# Designing a minibinder for a DUF4364 protein

The target is a DUF4364 domain-containing protein from Lachnospiraceae.

Target sequence: MTTDPLTLYKLIVLYMLDKVKFKLTYSQISGFILEKEYTNFLTLQQVISDLQDAELIKTDTSMNRTFFSITEEGRNTLSYFGNRIGDAIIGDIDTFLSEKHLEIKNEASITAKYYKATSGEYEAELIAREKEIELVSIKISVPAEDMAETICENWYQKNEQIYKYLMEELI

Starting binder sequence: EEIEELEELFNEPRSDEVNYRMGKLAYKLYKEYKKTGDKVLFILIVIILLRLFGPKEVIKFINQ

Here is the predicted structure of the unmutated complex.
Amino acid sequence: MTTDPLTLYKLIVLYMLDKVKFKLTYSQISGFILEKEYTNFLTLQQVISDLQDAELIKTDTSMNRTFFSITEEGRNTLSYFGNRIGDAIIGDIDTFLSEKHLEIKNEASITAKYYKATSGEYEAELIAREKEIELVSIKISVPAEDMAETICENWYQKNEQIYKYLMEELI
Amino acid sequence: EEIEELEELFNEPRSDEVNYRMGKLAYKLYKEYKKTGDKVLFILIVIILLRLFGPKEVIKFINQ
Repeated sequence: MTTDPLTLYKLIVLYMLDKVKFKLTYSQISGFILEKEYTNFLTLQQVISDLQDAELIKTDTSMNRTFFSITEEGRNTLSYFGNRIGDAIIGDIDTFLSEKHLEIKNEASITAKYYKATSGEYEAELIAREKEIELVSIKISVPAEDMAETICENWYQKNEQIYKYLMEELI
Repeated sequence: EEIEELEELFNEPRSDEVNYRMGKLAYKLYKEYKKTGDKVLFILIVIILLRLFGPKEVIKFINQ
């Protein structure tokens, strides 16, 4: 079996977007395709452009990231032609999405810990990362262990809104 | 003009959105380069690839 390479790359991108509950960033899509060396950067850009022009994917921009999502027409196209994606490539995609799903989830990129400092107080260390970039790192000293525990627990729940608040106040 | 767009993108802080816009610009320049053979366009594409990925992708592009 030989599928036209451009058609194959389009189906790969559609499959990736169909498997996620939400959206993928440009870096996630381009990083996977180029790491696996399925094609080169310019061909990938052509693939993305063609998918947008055909309204099989759509984009939105939030917080300096471009997110891609599959459209209803994209899902229809994938249902007709998705079987042209070979099993080895499907396996590569599924592995990548499983690994990056953990990195995309807030919990995977979010850390909070505390320790007892020499002062006798507790220091909570709160970190939020997006892939390779540490967005914010906060250290807070509190007098009680239960306060440090509460701060760490709330960081997991509230890190995005706290980061947004800091950006709004300081920029 | 495309040179002005390139300068604007290179002066913005790097982000996923800026990288995507650079990629779109590179593809637009590539289509024009394939049509015209204009070596200035080729140089601009190389500059974008160096910025985004470094020499590995540039070597792939040159060798094609």

Every structure and outcome here is a computer model's view of the interface, and none is a laboratory measurement.

## The binder's second helix and its neighbours

The binder's G23 grazes target Y26, F41 and Q45, and its F53 rests on target L34 and F41. Is changing G to N at position 23 and F to V at position 53 neutral for binding?

Prediction: No, it is detrimental, and no reliable pose emerges. Asparagine may crowd a space that suits glycine, or valine may cover too little of the hydrophobic patch.

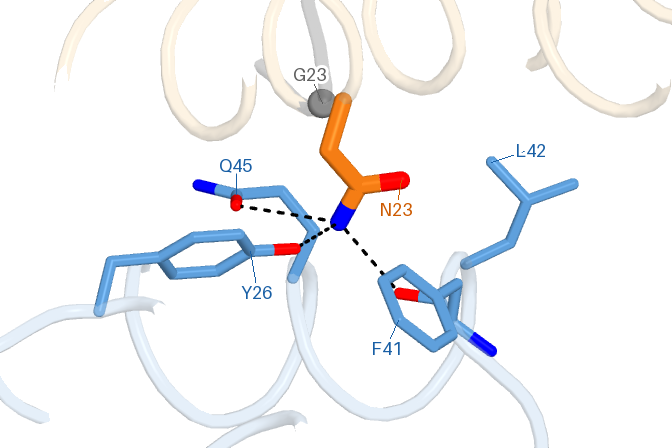
G to N at binder position 23 near target Y26, F41, L42 and Q45, with the old side chain gray, the new one orange and target residues blue. Each close-up shows one of several predicted models, with close polar atoms joined by dashes; the text counts only contacts that most of the models share.

Binder Y27 lies against target Q45, Q46 and S49, while L25 and L44 make no lasting target contact. Is a mutant with L to K at position 25, Y to L at position 27 and L to I at position 44 worth pursuing?

Prediction: Not for binding, which stays about the same, so the parent sequence is kept. L27 retains target Q45 and Q46 but loses S49, and binder K31 gains a hydrogen bond to Q46. The tyrosine ring appears dispensable.

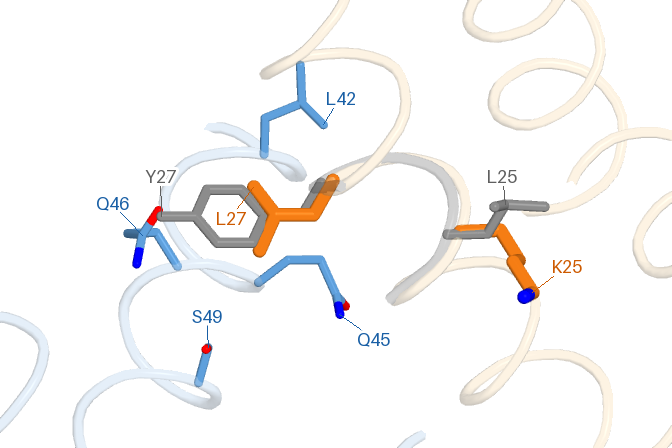
Y to L at binder position 27 and L to K at position 25, with target L42, Q45, Q46 and S49.

## Around the start of the second helix

Binder D16 hydrogen-bonds to target S27 and the backbone of Y26, S27, N64 and T66, and leans on Y26 and R65. Binder K24 and K60 brush target Q45 and E37, respectively. Do D to S at position 16, K to Q at position 24 and K to I at position 60 improve on the parent sequence?

Prediction: No, they are a large step backward, with no dependable pose. Backbone NH groups suit a carboxylate, and short, uncharged serine probably cannot replace it.

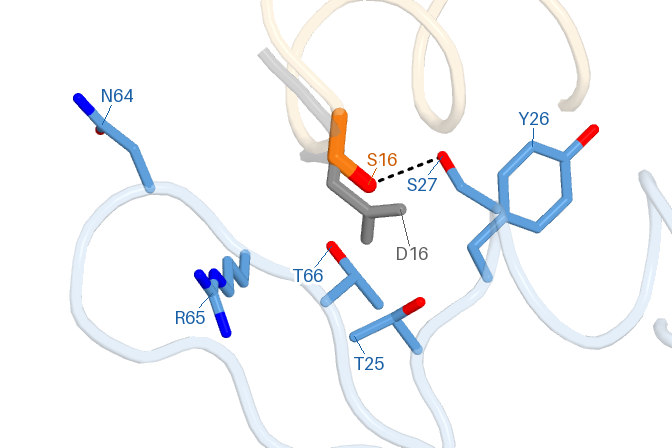
D to S at binder position 16, with target T25, Y26, S27, N64, R65 and T66.

Binder E17 contacts target T61, N64 and R65, with a backbone hydrogen bond to N64. Binder Y30 touches target L42, and L52 touches target F41. Do E to P at position 17, Y to M at position 30 and L to F at position 52 increase binding, decrease it or leave it unchanged?

Prediction: Binding decreases, and the placement is uncertain. Proline lacks a backbone NH and may disrupt the link to target N64, though the other substitutions could contribute.

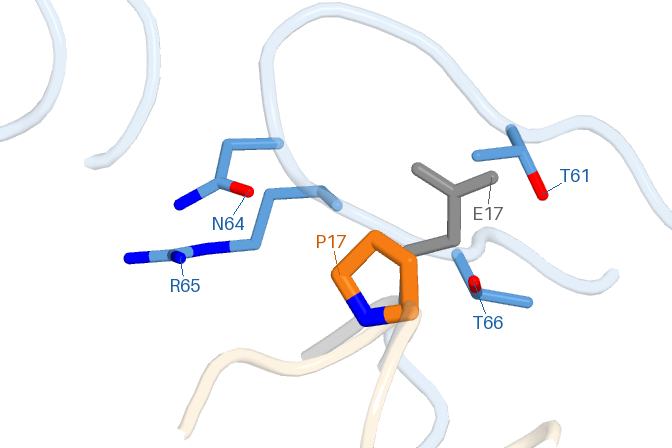
E to P at binder position 17, with target T61, N64, R65 and T66.

Binder D16 bonds to target S27 and nearby backbone, while I45 only skims target L42. Might D to P at position 16 with I to M at position 45 bind more poorly?

Prediction: Yes, much poorer binding is expected, without a convincing pose. Proline's side chain cannot form hydrogen bonds, a likely cause.

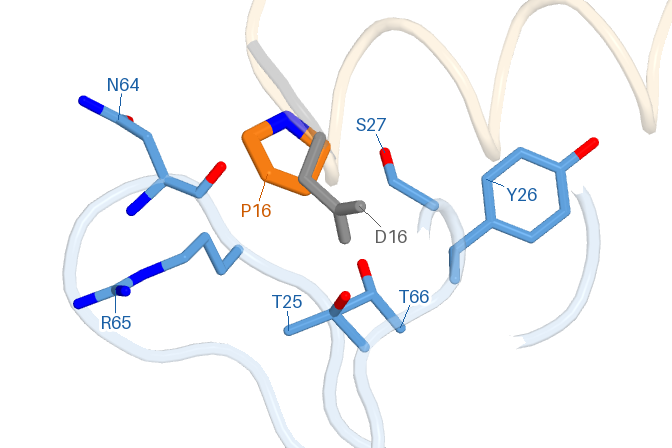
D to P at binder position 16, overlaid on the parent's pose, with target T25, Y26, S27, N64, R65 and T66.

Binder D16 and E17 both meet target N64 and R65, and K60 lies at the edge of target E37. Is combining D to E at position 16, E to I at position 17 and K to E at position 60 neutral?

Prediction: No, it is strongly detrimental, and the model finds no settled complex. Glutamate keeps the charge at 16 but may overreach, while E60 could repel target E37.

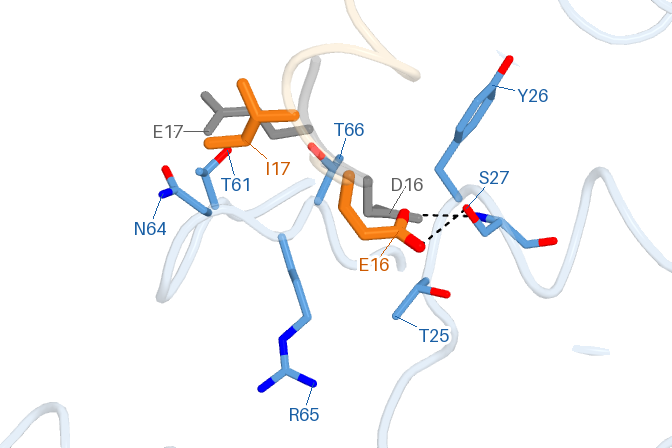
D to E at binder position 16 and E to I at position 17, with target T25, Y26, S27, T61, N64, R65 and T66.

Binder A26 grazes target F41 and L42, K56 forms a salt bridge with target E37, and F61 rests on target L42. Is A to G at position 26, K to Y at position 56 and F to Y at position 61 a combination worth pursuing?

Prediction: No, it should bind worse, and its pose is unclear. Tyrosine cannot maintain the salt bridge, and glycine may loosen the helix.

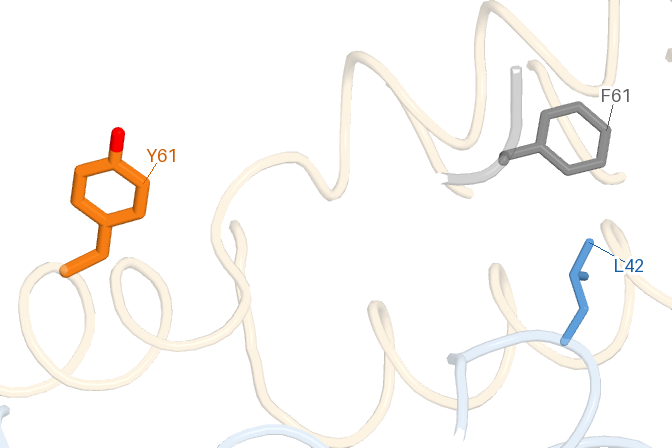
F to Y at binder position 61, overlaid on the parent's pose, with target L42.

Binder D16 sits against target Y26 and S27, and F53 covers target L34 and F41. Is D to H at position 16 with F to Y at position 53 an improvement over the parent sequence?

Prediction: No, it is a major setback, yielding no trustworthy pose. Histidine is bulkier than aspartate and lacks its negative charge, so it probably fits poorly. The added hydroxyl at 53 may also matter.

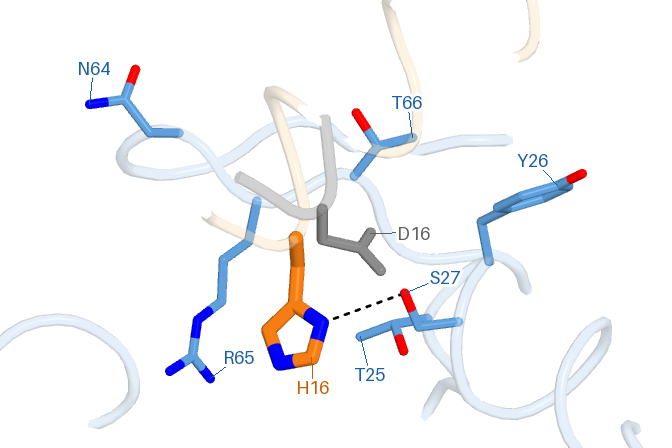
D to H at binder position 16, with target T25, Y26, S27, N64, R65 and T66.

Binder Y27 spans target Q45, Q46 and S49, and Q64 just reaches target N40. How should the effect of Y to L at position 27 and Q to N at position 64 on binding be classified?

Prediction: Essentially unchanged, and the parent sequence stays. Leucine again holds target Q45 and Q46, and binder N64 has no steady partner. The lost contacts seem to matter little.

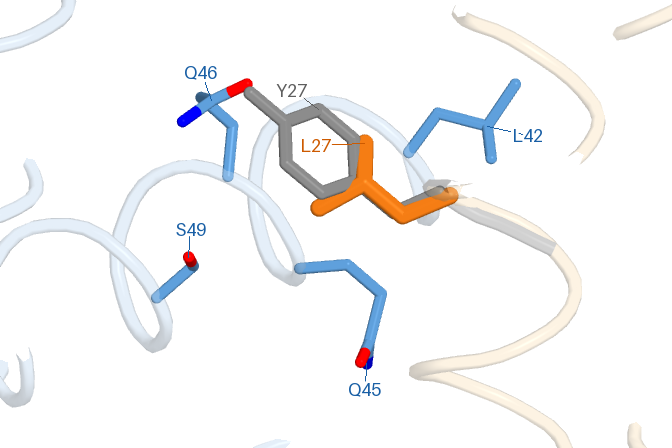
Y to L at binder position 27, with target L42, Q45, Q46 and S49.

Binder D16 and N19 both touch target Y26, and I45 brushes target L42. Might D to E at position 16, N to K at position 19 and I to V at position 45 weaken binding?

Prediction: Yes, weaker binding is expected, with no firm placement. Every mutant replacing D16 has fallen behind, suggesting that both its length and its charge matter, although none changes it alone.

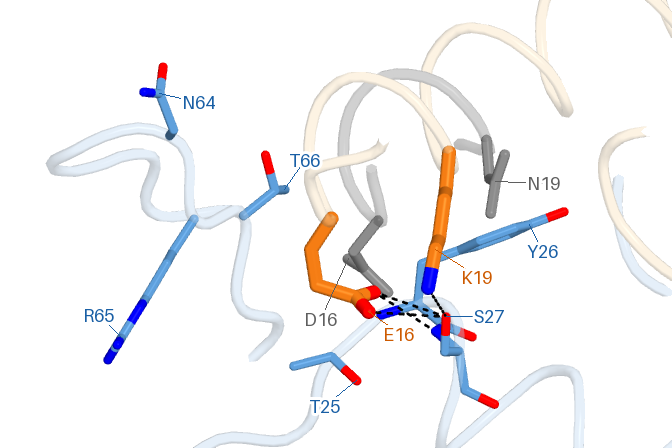
D to E at binder position 16 and N to K at position 19, with target T25, Y26, S27, N64, R65 and T66.

## The third helix and the surface around target F41

Binder L52 and F53 press on target F41, F53 also meets target L34, and A26 skims target F41 and L42. Are A to Q at position 26, L to K at position 52 and F to N at position 53 neutral together?

Prediction: No, they are detrimental, and no clear pose forms. Putting polar groups at all these positions probably leaves target F41 poorly covered.

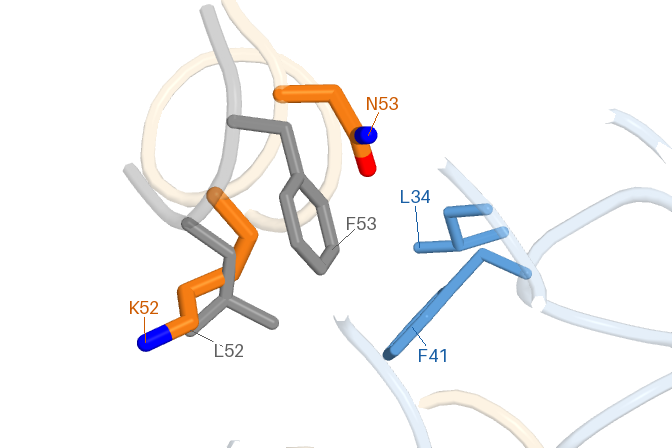
F to N at binder position 53 and L to K at position 52, overlaid on the parent's pose, with target L34 and F41.

Binder E17 lies on target T61, N64 and R65, and F53 on target L34 and F41. Is a mutant with E to Y at position 17 and F to R at position 53 worth pursuing?

Prediction: Yes, it should bind far better, and it becomes the parent sequence. Both new residues keep the old partners, and binder E57 now rests on target F41. Tyrosine may offer target R65 a broad face, while arginine can lay its long chain and flat, positive tip against F41. Neither substitution can be credited alone.

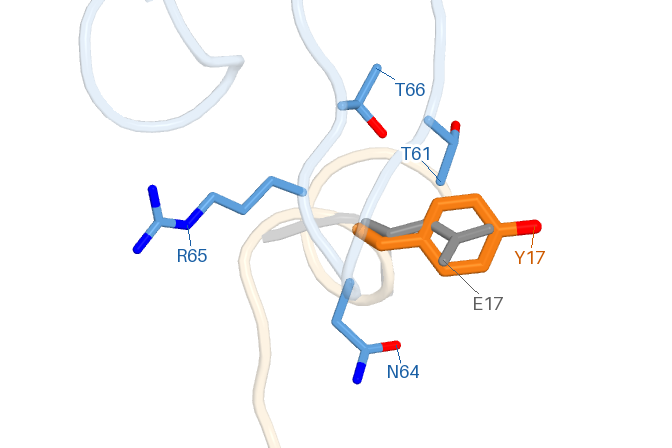
E to Y at binder position 17, with target T61, N64, R65 and T66.

Binder Y27 contacts target Q45, Q46 and S49, while I45 lightly touches target L42. Do Y to H at position 27 and I to L at position 45 improve on the new parent sequence?

Prediction: No, they are a long step backward, leaving the pose in doubt. Since leucine is tolerated at 27, histidine may be too polar there. Alternatively, L45 may disturb the binder's own packing.

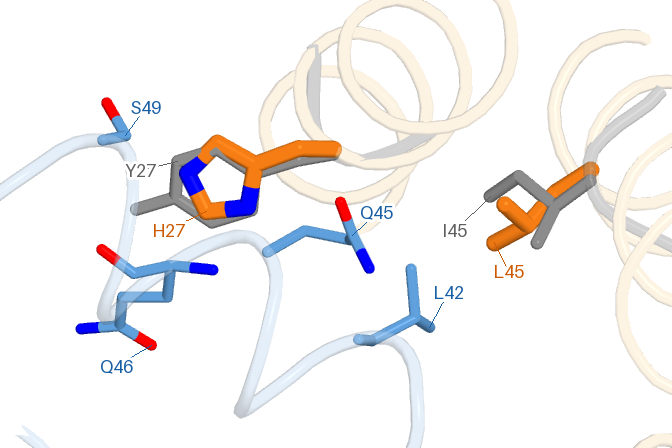
Y to H at binder position 27 and I to L at position 45, overlaid on the parent's pose, with target L42, Q45, Q46 and S49.

Binder Y20 nestles against target Y26, T66 and F68 and hydrogen-bonds to Q52. Binder R53 covers target L34 and F41, and K60 grazes target E37. How does binding respond to Y to R at position 20, R to E at position 53 and K to R at position 60?

Prediction: It decreases sharply. R20 keeps the bond to target Q52 and adds Q45 and I48, but loses F68. E53 loses target L34, while R60 touches target N40 and binder I45 settles on target L42. The new contacts apparently cannot offset the lost hydrophobic packing or the charge reversal.

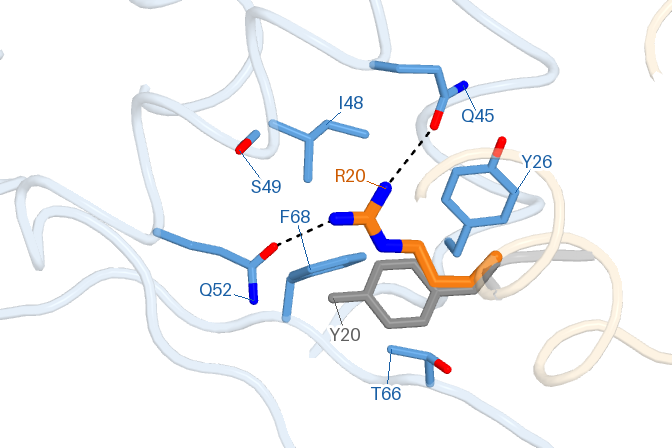
Y to R at binder position 20, with target Y26, Q45, I48, S49, Q52, T66 and F68.

Binder S15 touches target N64, K24 skims target Q45, and R53 lies on target L34 and F41. Might S to Y at position 15, K to L at position 24 and R to I at position 53 give poorer binding?

Prediction: Yes, far poorer, with no credible pose. Isoleucine may lack arginine's reach, or tyrosine may crowd the target's N64 loop.

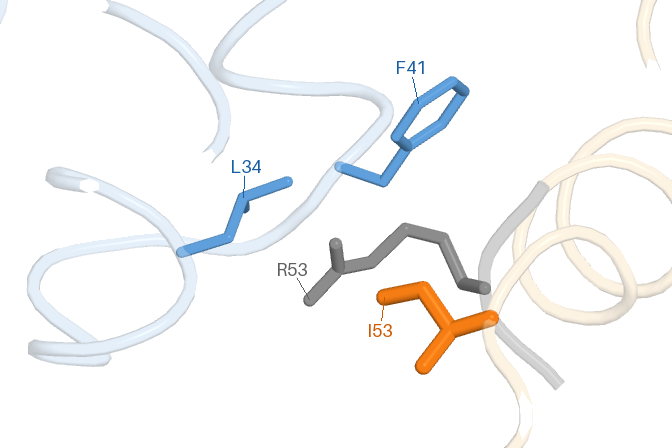
R to I at binder position 53, overlaid on the parent's pose, with target L34 and F41.

Binder L52 and R53 share target F41, and R53 extends to target L34. Is L to A at position 52 with R to F at position 53 a neutral change?

Prediction: No, it is highly detrimental. A52 loses steady contact, and F53 keeps target F41 but trades L34 for Y26. Binder E57 picks up target L34, while Y27 loses target S49. Alanine is probably too small, though the loss of arginine may count too.

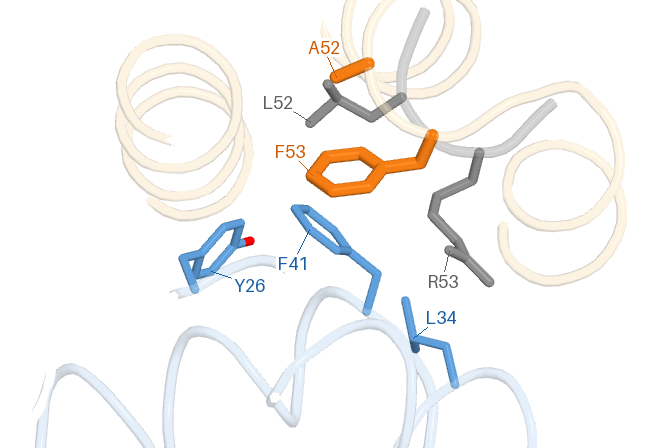
R to F at binder position 53 and L to A at position 52, with target Y26, L34 and F41.

## Along the face of the second helix

Binder N19 rests on target Y26, Y27 on target Q45, Q46 and S49, and L49 on target F41. Is a mutant with N to D at position 19, Y to L at position 27 and L to I at position 49 worth pursuing?

Prediction: Yes, it should bind better, and it becomes the parent sequence. The partners persist except for target S49, and binder K60 gains a salt bridge with target E37. That bridge may help, but the contacts do not reveal which substitution is responsible.

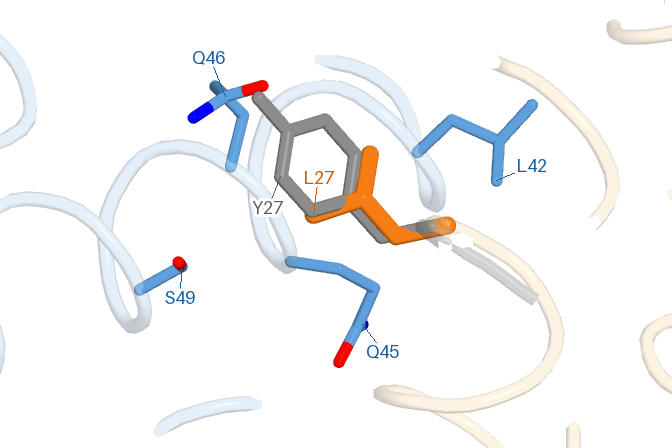
Y to L at binder position 27, with target L42, Q45, Q46 and S49.

Binder G23 grazes target Y26, F41 and Q45, and L27 meets target Q45 and Q46. Binder E57 rests on target F41 and hydrogen-bonds to its backbone. Do G to Y at position 23, L to G at position 27 and E to I at position 57 improve on the parent sequence?

Prediction: No, they are a severe step backward, with no reliable pose. Tyrosine probably crowds position 23, glycine removes the packing at 27, and isoleucine's side chain cannot make the hydrogen bond.

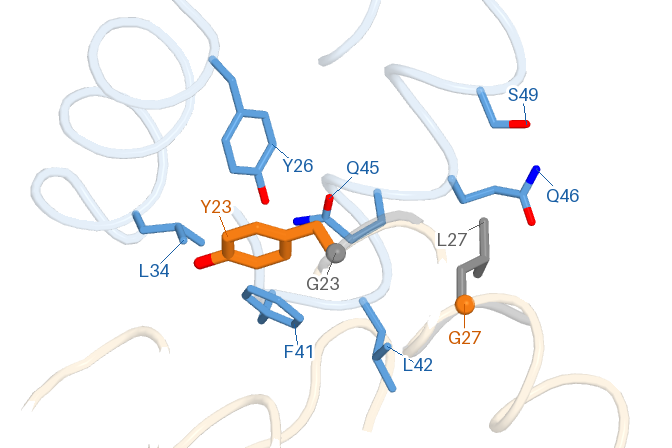
G to Y at binder position 23 and L to G at position 27, overlaid on the parent's pose, with target Y26, L34, F41, L42, Q45, Q46 and S49.

## What the target wants from a binder

The best design carries Y17, D19, L27, I49 and R53. It has a confidently modelled interface and is predicted to bind far better than the starting binder.

Final binder sequence: EEIEELEELFNEPRSDYVDYRMGKLALKLYKEYKKTGDKVLFILIVIIILRLRGPKEVIKFINQ

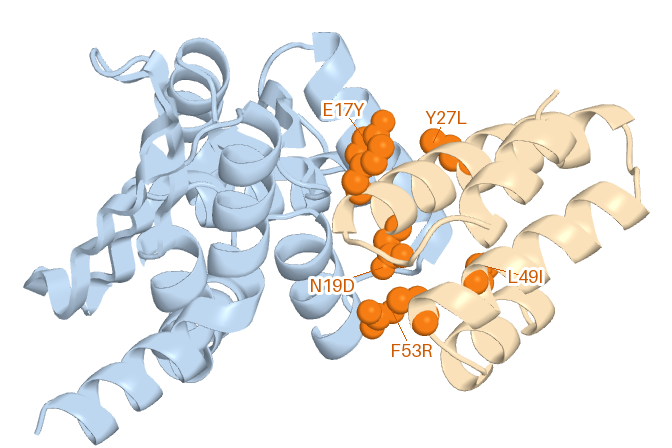
The final complex, with the target pale blue, the binder pale orange and side chains that differ from the start as orange spheres.

The predictions favor aspartate at binder position 16, bonded to target S27 and nearby backbone. Next to it, they favor tyrosine at 17 against target T61, N64 and R65, and tyrosine at 20 against target Y26, T66, F68 and Q52. Position 27 accepts leucine or tyrosine over target Q45 and Q46.

Target F41 appears to want hydrophobic cover from binder positions 49 and 52, with arginine at 53 reaching across to L34. Binder Y30 and F61 cover target L42. Polar links complete the modelled interface, joining binder K31, E57, K60 and Q64 to target Q46, the F41 backbone, E37 and N40, respectively.

The predictions argue against replacing binder D16, Y20 or R53, enlarging G23, putting proline at 16 or 17, or placing a small or charged residue at 52. Because the substitutions come in groups, these preferences are inferences, with D16 the best supported.